# Antibody Fv mutants against a clostridial spore coat protein

A tyrosine on a helical face of a spore coat protein from Clostridia marked the site studied here, nestled against the CDR-H2 loop of the starting antibody Fv.

Target sequence: MANQKQQIAVKNLLSLNDILGAEKLCYEKLEAYIEQAKDKELIALLTDLKQSAQAHYGAVYNYLKSHQQ

Starting Fv: VH: QVQLVQSGAEVKKPGSSVKVSCKASGGTFSSLIISWVRQAPGQGLEWMGGIFPPFGKPNYAQKFQGRVTITADESSAYMELSSLRSEDTAVYYCATGGDYTSYGSFAYWGQGTLVTVSS VL: DIQMTQSPSTLSASVGDRVTITCRASQNISNFLAWYQQKPGKAPNLLIYKASNLHTGVPSRFSGSGSGTEFTLTISSLQPDDLATYYCQQYLQGYTFGQGTKVEVK

The two are predicted to dock like this:
């Protein structure tokens, strides 16, 4: 079909939305832990993990956005 | 890859506000952290704040807390600075790391917006 | 706030010289440091991120080193195109730039 809509199966949508929620929560927790932490090696690790969570969120978010109506 | 295009130069009176826009193209806006950095004439760079648009919650440098408001829509970020003073005369840049590999560093910059505050 | 102090403030060197710029953090920032080049009237350009990683498209004569509180940007052989002001920036907690180092070519 020449003009078929780009649609995501309902199951996949629910899974990806769950992933978005998890990544955002992870980011928020990491940000709070960084504010409390004093050990510089720990802060560096948590900052790297925060960056990864944000990257994962952005990738999934953009995939969902590009497949919406 | 990512291109950031800012709104034009502005001349403002003390006590007023200015709102500068930053439109992203050539990439995926929703995956960008957009930061605002200013540079007064002959001086260095100063981070003001930033936003990750999908989260919608900005972060501000303490110096600007209470005077700066950073927002975003689907393709653009905005920085509004209120209660302008002559020392706010500067070039205002938006900047981003692009993809997430350089988190916190700024690989892409807008062309800058000169804001002049004078009576 | 984490303060970043660059040295020297101004540097004059000849084409072909090895140039070294130092950036000192008031607190341990691990390797969360970037270096930028800015030419007059232009936005800054990213040179180095995470203290030592060369950003895409940056000439290999640029290199970065250091961790913790002391960092170095090195230009192995200064070129006329390297006339600029250079800034370091920490991004471990908040974002703070050094005051800049102006490099002049003799």
């Amino acid at each position: 079909m020449a003009n078929q809509k780009q649609q995501i199966a309902v199951k996949n949508l629910l899974s990806l939305n769950d992933i978005l929620g998890a990544e955002k929560l992870c980011y928020e927790k990491l940000e709070a832990y960084i504010e409390q932490a004093k050990d510089k090696e720990l802060i560096a690790l948590l900052t790297d993990l925060k960056q990864s969570a944000q990257a994962h969120y952005g990738a999934v978010y953009n995939y969902l956005k590009s497949h919406q109506q | 890859q990512v291109q950031l295009v800012q709104s034009g130069a502005e001349v403002k009176k003390p006590g007023s506000s200015v709102k500068v826009s930053c439109k992203a193209s050539g990439g995926t806006f929703s995956s960008l952290i957009i930061s605002w950095v200013r540079q007064a004439p002959g001086q260095g760079l100063e981070w003001m704040g930033g936003i990750f648009p999908p989260f919608g919650k900005p972060n501000y440098a303490q110096k600007f807390q209470g005077r700066v408001t950073i927002t975003a829509d689907e393709s653009s970020a905005y920085m509004e600075l209120s209660s302008l003073r002559s020392e706010d005369t500067a070039v205002y840049y938006c900047a981003t790391g692009g993809d997430y590999t350089s988190y916190g560093s700024f690989a892409y910059w807008g062309q800058g917006t000169l804001v002049t505050v004078s009576s | 706030d984490i303060q970043m102090t660059q040295s020297p403030s101004t540097l004059s060197a000849s084409v072909g010289d090895r140039v070294t710029i130092t950036c000192r953090a008031s607190q341990n920032i691990s390797n969360f440091l970037a270096w930028y080049q800015q030419k007059p009237g232009k936005a800054p350009n990213l040179l180095i991120y995470k203290a030592s990683n060369l950003h895409t498209g940056v000439p290999s004569r640029f290199s970065g080193s250091g961790s913790g509180t002391e960092f170095t940007l090195t230009i192995s052989s200064l070129q006329p195109d390297d006339l600029a002001t250079y800034y370091c920036q920490q991004y471990l907690q908040g974002y703070t730039f050094g005051q800049g180092t102006k490099v002049e070519v003799k």

All structures were computed, and every reported effect rests on a prediction of the interface rather than a measurement. Numbering runs sequentially along each chain, not by an antibody convention. Antibody residues are labelled VH or VL, and all others belong to the target.

At the start, VH lay over the target's Tyr57, Tyr61 and their neighbours, while VL covered the stretch from Lys40 to Asp48. Each mutant was made from, and compared with, the best design so far, called the baseline.

## 1. VH position 30

Under the CDR-H1 mutation of VH serine 30 to tyrosine, predicted binding was better. The serine had rested against Tyr61 and hydrogen-bonded to Asn62. The tyrosine gave up that bond but lay against both Tyr61 and Lys65. An aromatic ring can cover a neighbouring ring and the hydrocarbon stem of a lysine, which probably outweighed the loss. This mutant became the baseline.

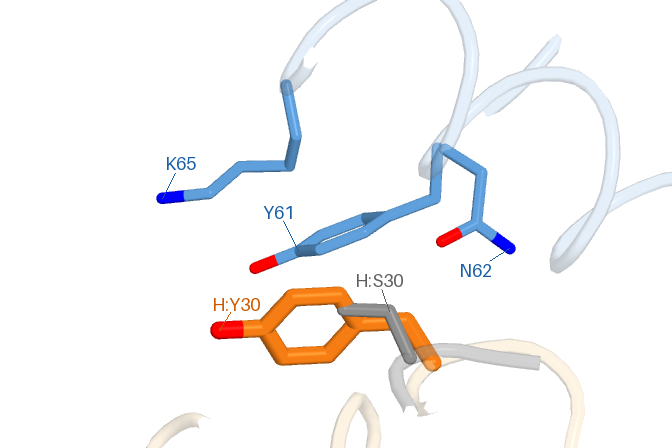
VH serine 30 to tyrosine near Tyr61, Asn62 and Lys65, with the old side chain gray, the new one orange and target residues blue. Throughout, dashed lines are the polar contacts of just the one model drawn; the text counts only contacts that most of the models share.

## 2. VH positions 31 and 54

What VH serine 31 to glutamate and VH proline 54 to tyrosine did to predicted binding was weaken it sharply. The serine had hydrogen-bonded to Asn62, and the CDR-H2 proline had sat against Tyr57 and Tyr61. The mutant could not be placed reliably on the target. Either larger side chain may have crowded the helix, but their effects were not separated. Both were discarded.

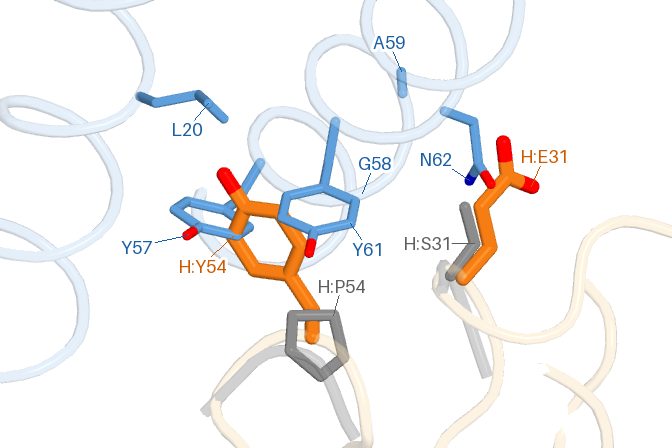
VH serine 31 to glutamate and proline 54 to tyrosine, laid onto the earlier pose near Tyr57, Gly58, Tyr61 and Asn62.

## 3. VH position 28

From what the model said, VH threonine 28 to asparagine likely had little effect on binding. This CDR-H1 threonine had touched Asn62 and hydrogen-bonded to it. Asparagine kept the contact without the bond, suggesting that the bond contributed little. The baseline kept threonine.

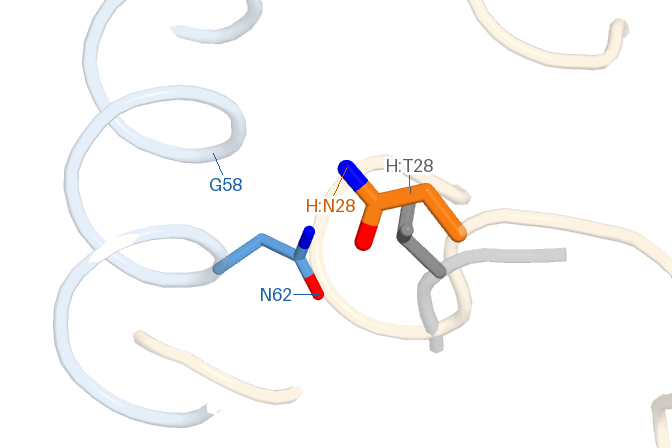
VH threonine 28 to asparagine near Gly58 and Asn62.

## 4. VH position 30

The effect of VH tyrosine 30 to arginine on predicted binding was negative. The ring had covered Tyr61 and Lys65, whereas the arginine mutant had no dependable placement. A flexible, positively charged side chain may be a poor substitute for a ring beside Lys65, although the uncertain structure could not confirm this. Tyrosine stayed.

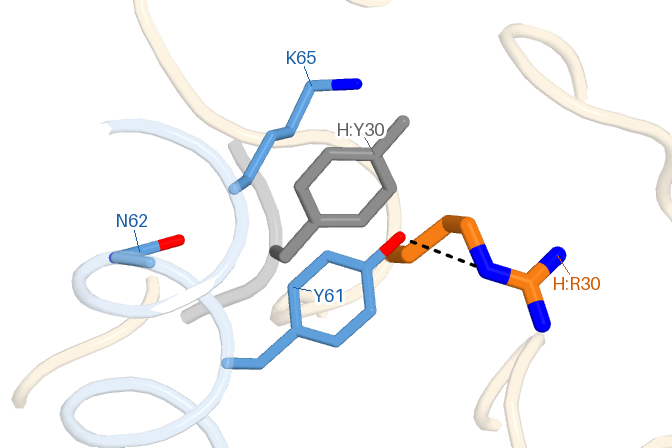
VH tyrosine 30 to arginine near Tyr61, Asn62 and Lys65.

## 5. VH position 103

For VH tyrosine 103 to glutamine, in CDR-H3, the prediction was that binding held. The tyrosine had leaned on Gln51, which the glutamine only grazed. The ring's packing therefore seemed to add little, and the glutamine offered nothing in its place. The baseline was unchanged.

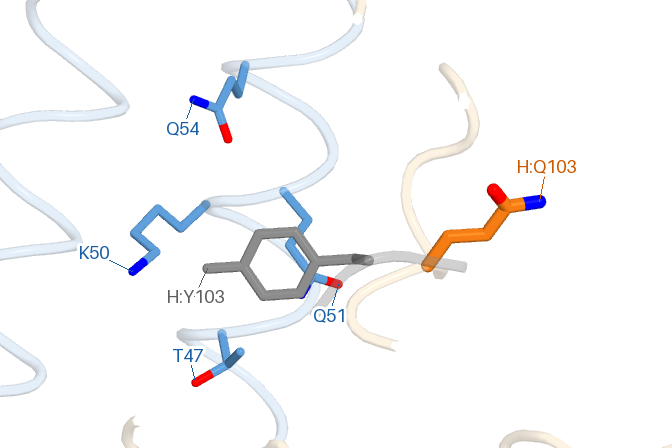
VH tyrosine 103 to glutamine near Thr47, Lys50, Gln51 and Gln54.

## 6. VH position 103 and VL position 91

With VH tyrosine 103 to arginine and VL tyrosine 91 to glycine, predicted binding improved over the baseline. Arginine traded the packing on Gln51 for a salt bridge with Asp48. Meanwhile, VL Lys50 lost its own bridge to Asp48, and VL Gln93 left Ile43. VL position 91, in CDR-L3, made no lasting target contact before or after.

Arginine's long, cationic side chain suits an exposed carboxylate, and removing the VL ring may have given it room. Neither mutation was tested alone, and both were carried forward.

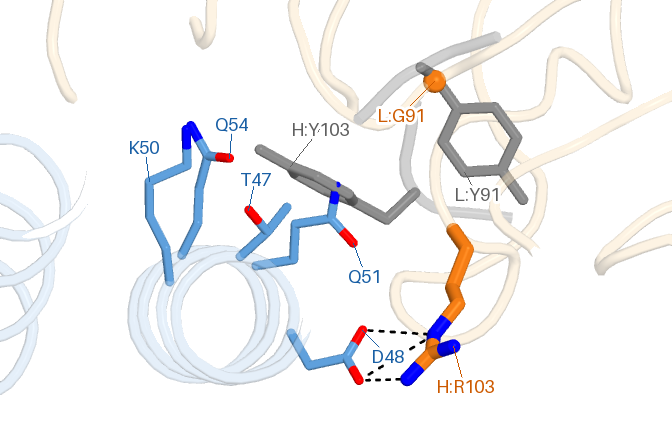
VH tyrosine 103 to arginine and VL tyrosine 91 to glycine near Thr47, Asp48 and Gln51.

## 7. VH position 33

Under VH isoleucine 33 to valine, binding was predicted to be better. This CDR-H1 isoleucine had pressed against Gln54, while the shorter valine hardly reached it. Reduced contact did not itself explain the gain, though a smaller hydrophobic group may have fitted more easily beside the polar glutamine. Valine entered the baseline.

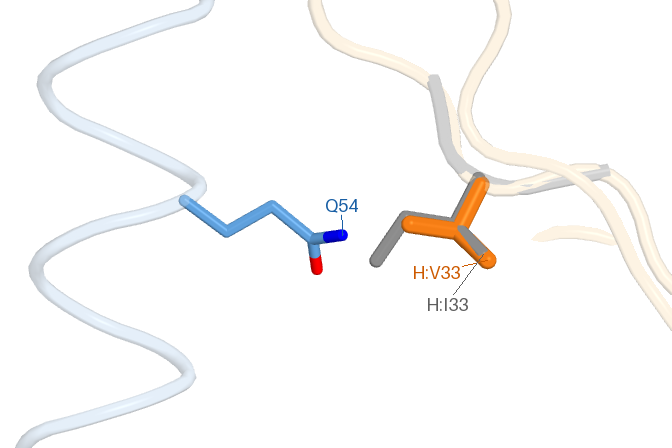
VH isoleucine 33 to valine near Gln54.

## 8. VH positions 30 and 103

What VH tyrosine 30 to serine and VH arginine 103 to tyrosine did together was greatly weaken predicted binding. Both restored starting residues. Serine kept the contact with Tyr61 but lost Lys65 and a backbone hydrogen bond that the baseline made to Asn62. Tyrosine gave up the Asp48 salt bridge and only brushed Gln51. Elsewhere, VL Phe32 gained contact with Asp48, and VL Asn28 left Lys40.

The result supported the value of VH Tyr30 and Arg103 as a pair, without dividing it between them. Both stayed.

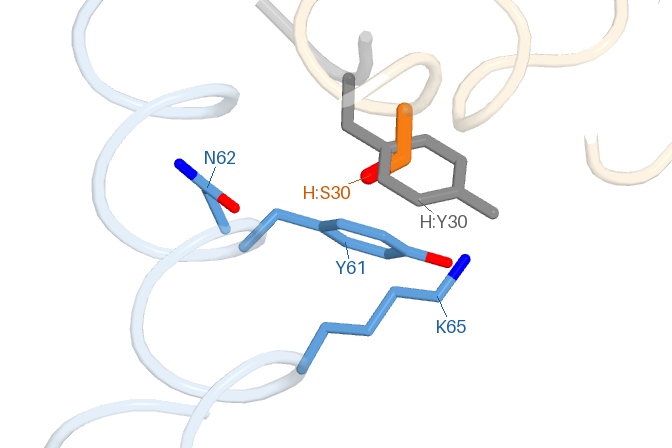
VH tyrosine 30 to serine near Tyr61, Asn62 and Lys65.

## 9. VH positions 102 and 103, VL positions 27 and 32

According to the model, combining VH serine 102 to leucine, VH arginine 103 to asparagine, VL glutamine 27 to methionine and VL phenylalanine 32 to tyrosine likely diminished binding greatly. The short, neutral asparagine could not keep the Asp48 salt bridge, and methionine lost the glutamine's hydrogen bond to Lys40. VH position 102 stayed clear of the target.

In CDR-L1, VL Tyr32 preserved the packing on Ala44 and Thr47 and added hydrogen bonds to Asp48 and the Ala44 backbone. These apparently failed to offset the losses, and none of the mutations was kept.

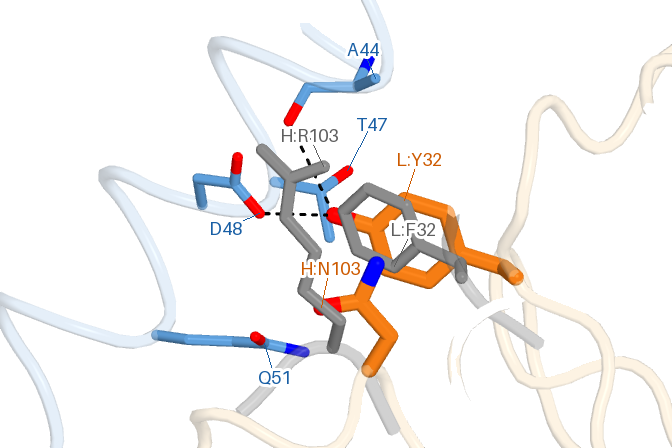
VL phenylalanine 32 to tyrosine and VH arginine 103 to asparagine near Ala44, Thr47, Asp48 and Gln51.

## 10. VH position 54 and VL position 93

The predicted effect of VH proline 54 to threonine with VL glutamine 93 to leucine was strongly negative. Threonine still met Tyr57 and Tyr61, and the CDR-L3 leucine gained a contact with Ile43, so the contacts did not account for the decline. Proline's rigid backbone may have helped shape CDR-H2, but that mutation was not isolated. The baseline stood.

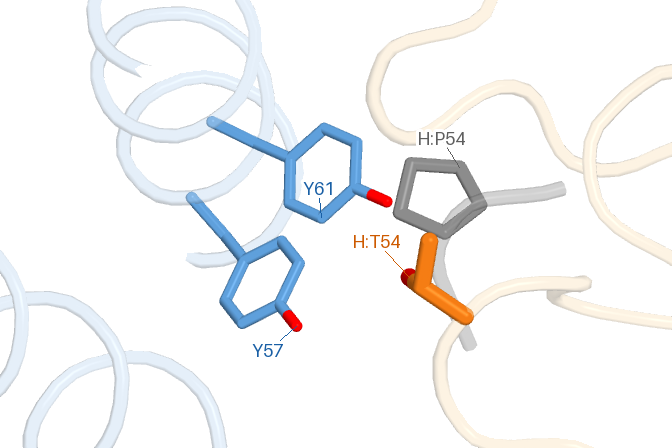
VH proline 54 to threonine near Tyr57 and Tyr61.

## 11. VH positions 29, 30, 31 and 52

For VH phenylalanine 29 to leucine, tyrosine 30 to lysine, serine 31 to alanine and phenylalanine 52 to tyrosine, the prediction was that binding worsened severely. Leucine lost a marginal contact with Asn62, and lysine only skimmed Tyr61, Asn62 and Lys65. Alanine exchanged the serine's hydrogen bond to Asn62 for packing on Gly58. VH Tyr52 hydrogen-bonded to the backbone of Gln54 and Gly58 but no longer lay against Tyr57. Elsewhere, VH Glu74 formed a salt bridge with Lys65, and VH Thr28 left Asn62.

The new polar bonds seemed a poor exchange for packing on the target's tyrosines, although no single mutation could be blamed. All were dropped.

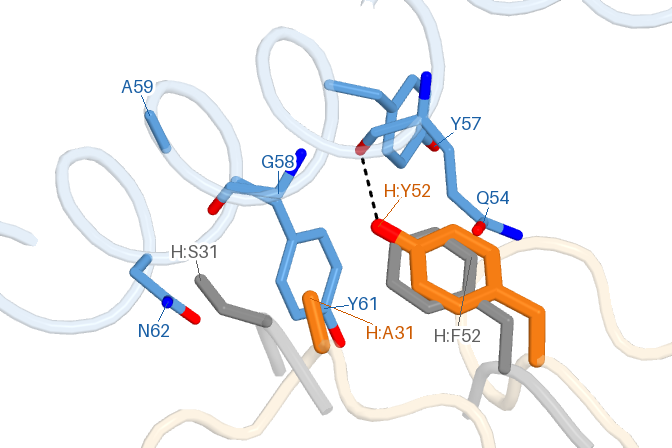
VH phenylalanine 52 to tyrosine and serine 31 to alanine near Gln54, Tyr57, Gly58 and Asn62.

## 12. VL position 32

With VL phenylalanine 32 to leucine, predicted binding fell below the baseline. The ring had covered Ala44 and Thr47, while leucine made no consistent contact. VH Arg103 gained contacts with Gln51, Ser52 and the Asp48 backbone, and VH Thr28 left Asn62. In this background, the smaller side chain probably left the patch around Ala44 less well covered. Phenylalanine was retained.

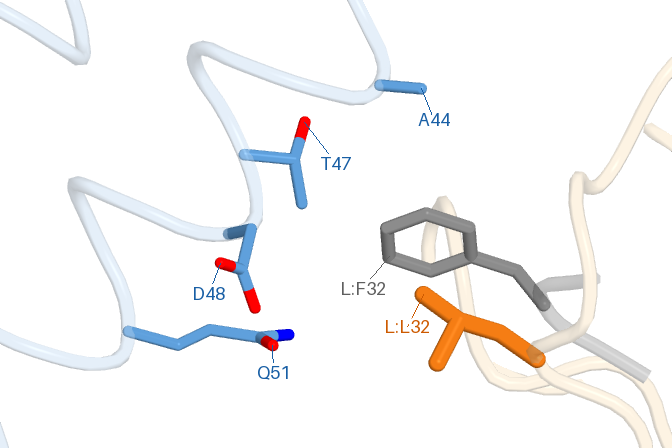
VL phenylalanine 32 to leucine near Ala44, Thr47, Asp48 and Gln51.

## 13. VH position 99

Under VH aspartate 99 to serine, predicted binding was essentially unaffected. Neither residue at this CDR-H3 position engaged the target, so the negative charge appeared to matter little to the interface. The baseline kept aspartate.

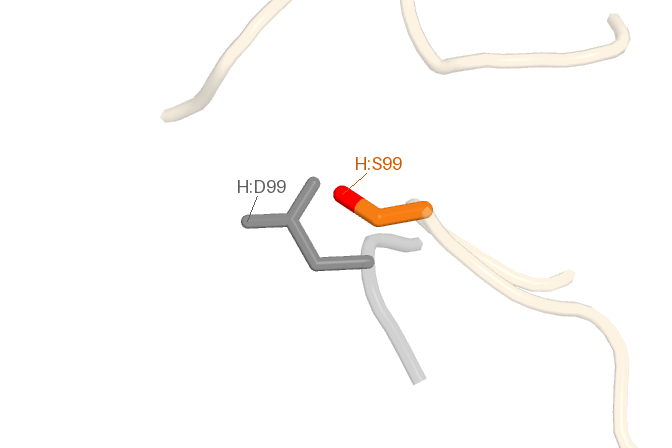
VH aspartate 99 to serine, with no target residue close enough to draw.

## 14. VH positions 30, 31 and 103, VL position 55

What VH tyrosine 30 to serine, VH serine 31 to asparagine, VH arginine 103 to tyrosine and VL histidine 55 to alanine did to predicted binding was weaken it drastically. In the baseline, the VH residues had engaged Tyr61, Asn62, Lys65 and Asp48, while the CDR-L2 histidine had no stable contact. The mutant's placement was too uncertain to assign new contacts. It included both reversions from mutant 8, which may have been enough to explain the loss. It was set aside.

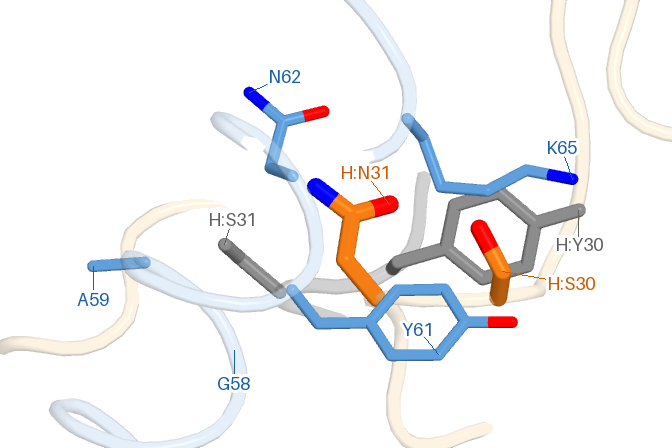
VH tyrosine 30 to serine and serine 31 to asparagine near Gly58, Tyr61, Asn62 and Lys65.

## 15. VH position 97, VL positions 28, 32 and 94

From what the model said, VH glycine 97 to proline, VL asparagine 28 to valine, VL phenylalanine 32 to leucine and VL glycine 94 to leucine together likely enhanced binding. VL position 28 switched from Lys40 to Ala44, while VL Leu32 left Ala44 and Thr47 and lightly touched Asp48 and Gln51. Neither replaced glycine nor its successor held a target contact. VH Ser31 and Tyr100 settled onto Gly58, the tyrosine also hydrogen-bonding to its backbone. VH Tyr30 lost Lys65, and VL Leu92 lost Ile43.

VL Leu32 had been unfavorable alone, so its context evidently mattered. Valine may have taken over the covering of Ala44, and replacing the flexible glycines may have reshaped CDR-H3 and CDR-L3. The whole set entered the baseline.

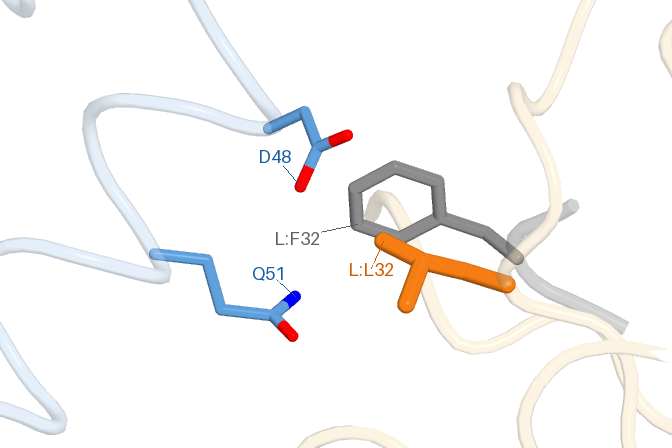
VL phenylalanine 32 to leucine near Asp48 and Gln51, with the old binder laid onto the new pose.

## 16. VH positions 56 and 58

The effect of VH glycine 56 to glutamate and VH proline 58 to threonine on predicted binding was positive. Neither CDR-H2 position contacted the target steadily, before or after. Elsewhere, VL Gln27 came to rest against Lys40, and VH Thr28 left Asn62. These shifts did not clearly explain the gain, which may have come through loop conformation. Both mutations were carried forward.

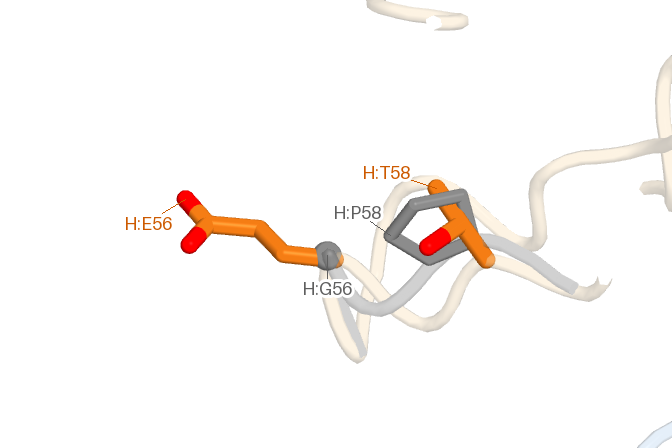
VH glycine 56 to glutamate and proline 58 to threonine, with no target residue close enough to draw.

## 17. VH position 104

For VH glycine 104 to methionine, in CDR-H3, the prediction was that binding worsened markedly. Methionine packed against Gln51, which glycine had scarcely reached. However, the adjacent VH Arg103 switched its hydrogen bond from Gln51 to Ser52, and VL Gln27 and Val28 lost Lys40 and Ala44. The added bulk probably nudged VL away from the helix. Glycine stayed.

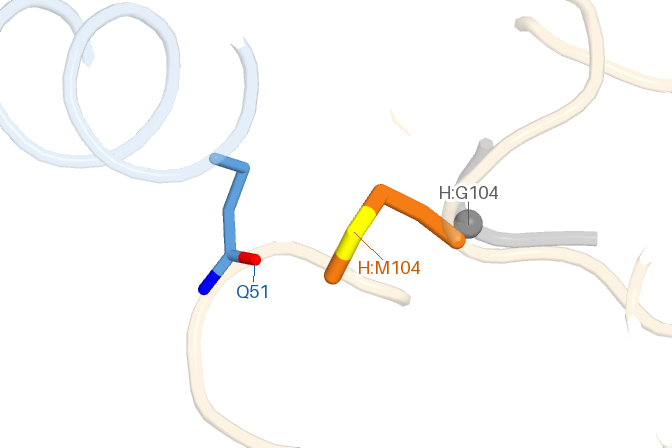
VH glycine 104 to methionine near Gln51.

## 18. VH position 52

With VH phenylalanine 52 to leucine, predicted binding deteriorated sharply against the baseline. The CDR-H2 ring had spanned Gln54, Tyr57 and Gly58, whereas leucine touched Tyr27 and Gln54. VH Leu32 gained contact with Tyr57, and VH Arg103 bonded to Ser52. However, VH Ser31 lost Gly58, VH Pro54 lost Tyr61, and VH Tyr100 lost its bond to the Gly58 backbone. The flat ring seemed to seat the surrounding loops on the helix in a way that branched leucine could not. Phenylalanine was kept.

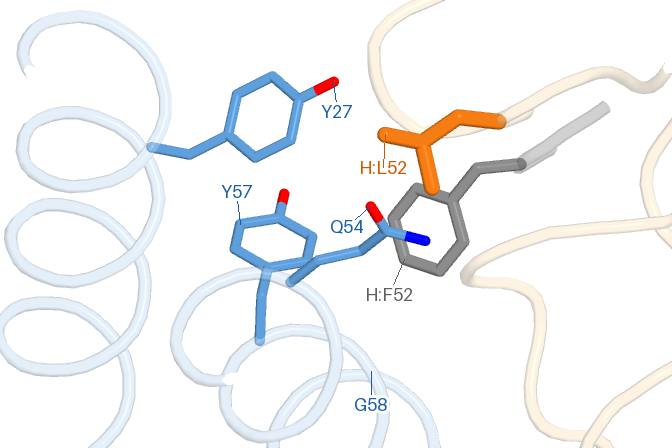
VH phenylalanine 52 to leucine near Tyr27, Gln54, Tyr57 and Gly58.

## The resulting design

Mutant 16 was the best overall, with a confidently modelled interface and far better predicted binding than the starting Fv. It carried VH Tyr30, Val33, Glu56, Thr58, Pro97 and Arg103, together with VL Val28, Leu32, Gly91 and Leu94.

Final Fv: VH: QVQLVQSGAEVKKPGSSVKVSCKASGGTFYSLVISWVRQAPGQGLEWMGGIFPPFEKTNYAQKFQGRVTITADESSAYMELSSLRSEDTAVYYCATPGDYTSRGSFAYWGQGTLVTVSS VL: DIQMTQSPSTLSASVGDRVTITCRASQVISNLLAWYQQKPGKAPNLLIYKASNLHTGVPSRFSGSGSGTEFTLTISSLQPDDLATYYCQQGLQLYTFGQGTKVEVK

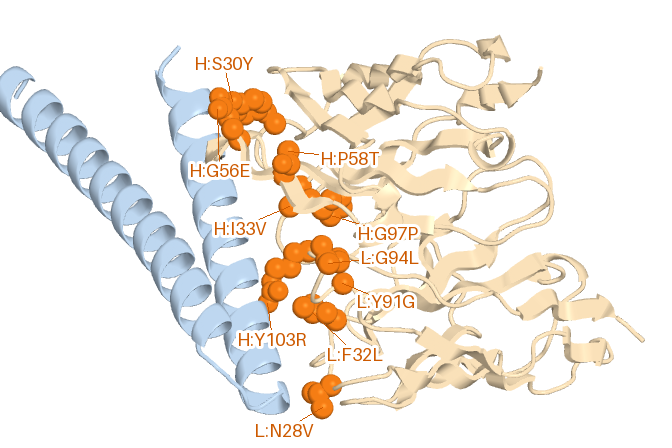
The final complex, with the target pale blue, the Fv pale orange and side chains that differ from the start as orange spheres.

## What the predictions favored on this target

Around Tyr57, Gly58 and Tyr61, the predictions favored rings: tyrosine at VH 30 and phenylalanine at VH 52, each supported by single mutations. VH Pro54 and Phe55 completed this patch, and VH Tyr100 covered Ala55, Gly58 and Ala59. Small residues sat alongside, with serine at VH 31 and valine preferred to isoleucine at VH 33. VH Lys57 paired with Glu31 at the edge. VH Phe55, Lys57 and Tyr100 were never varied, so their roles rested on modelled contacts alone.

Near Asp48 and Gln51, the favored arrangement was a long cationic side chain, VH Arg103, with glycines at VH 104 and VL 91, although the arginine's contribution was never isolated. VL Ser30 also hydrogen-bonded to Asp48, and the backbones of VL Gly91 and Leu92 bonded to Gln51. The patch around Ala44 and Thr47 appeared to need hydrophobic cover, finally supplied by VL Val28 and Leu92, while VL Gln27 met Lys40.

The predictions argued against a positive charge at VH 30, leucine at VH 52, bulk at VH 104, and shrinking VL Phe32 in isolation. Every combination that replaced VH Ser31, Pro54 or Arg103 also fared poorly. Added hydrogen bonds did not rescue mutants that had lost aromatic packing or the salt bridge to Asp48.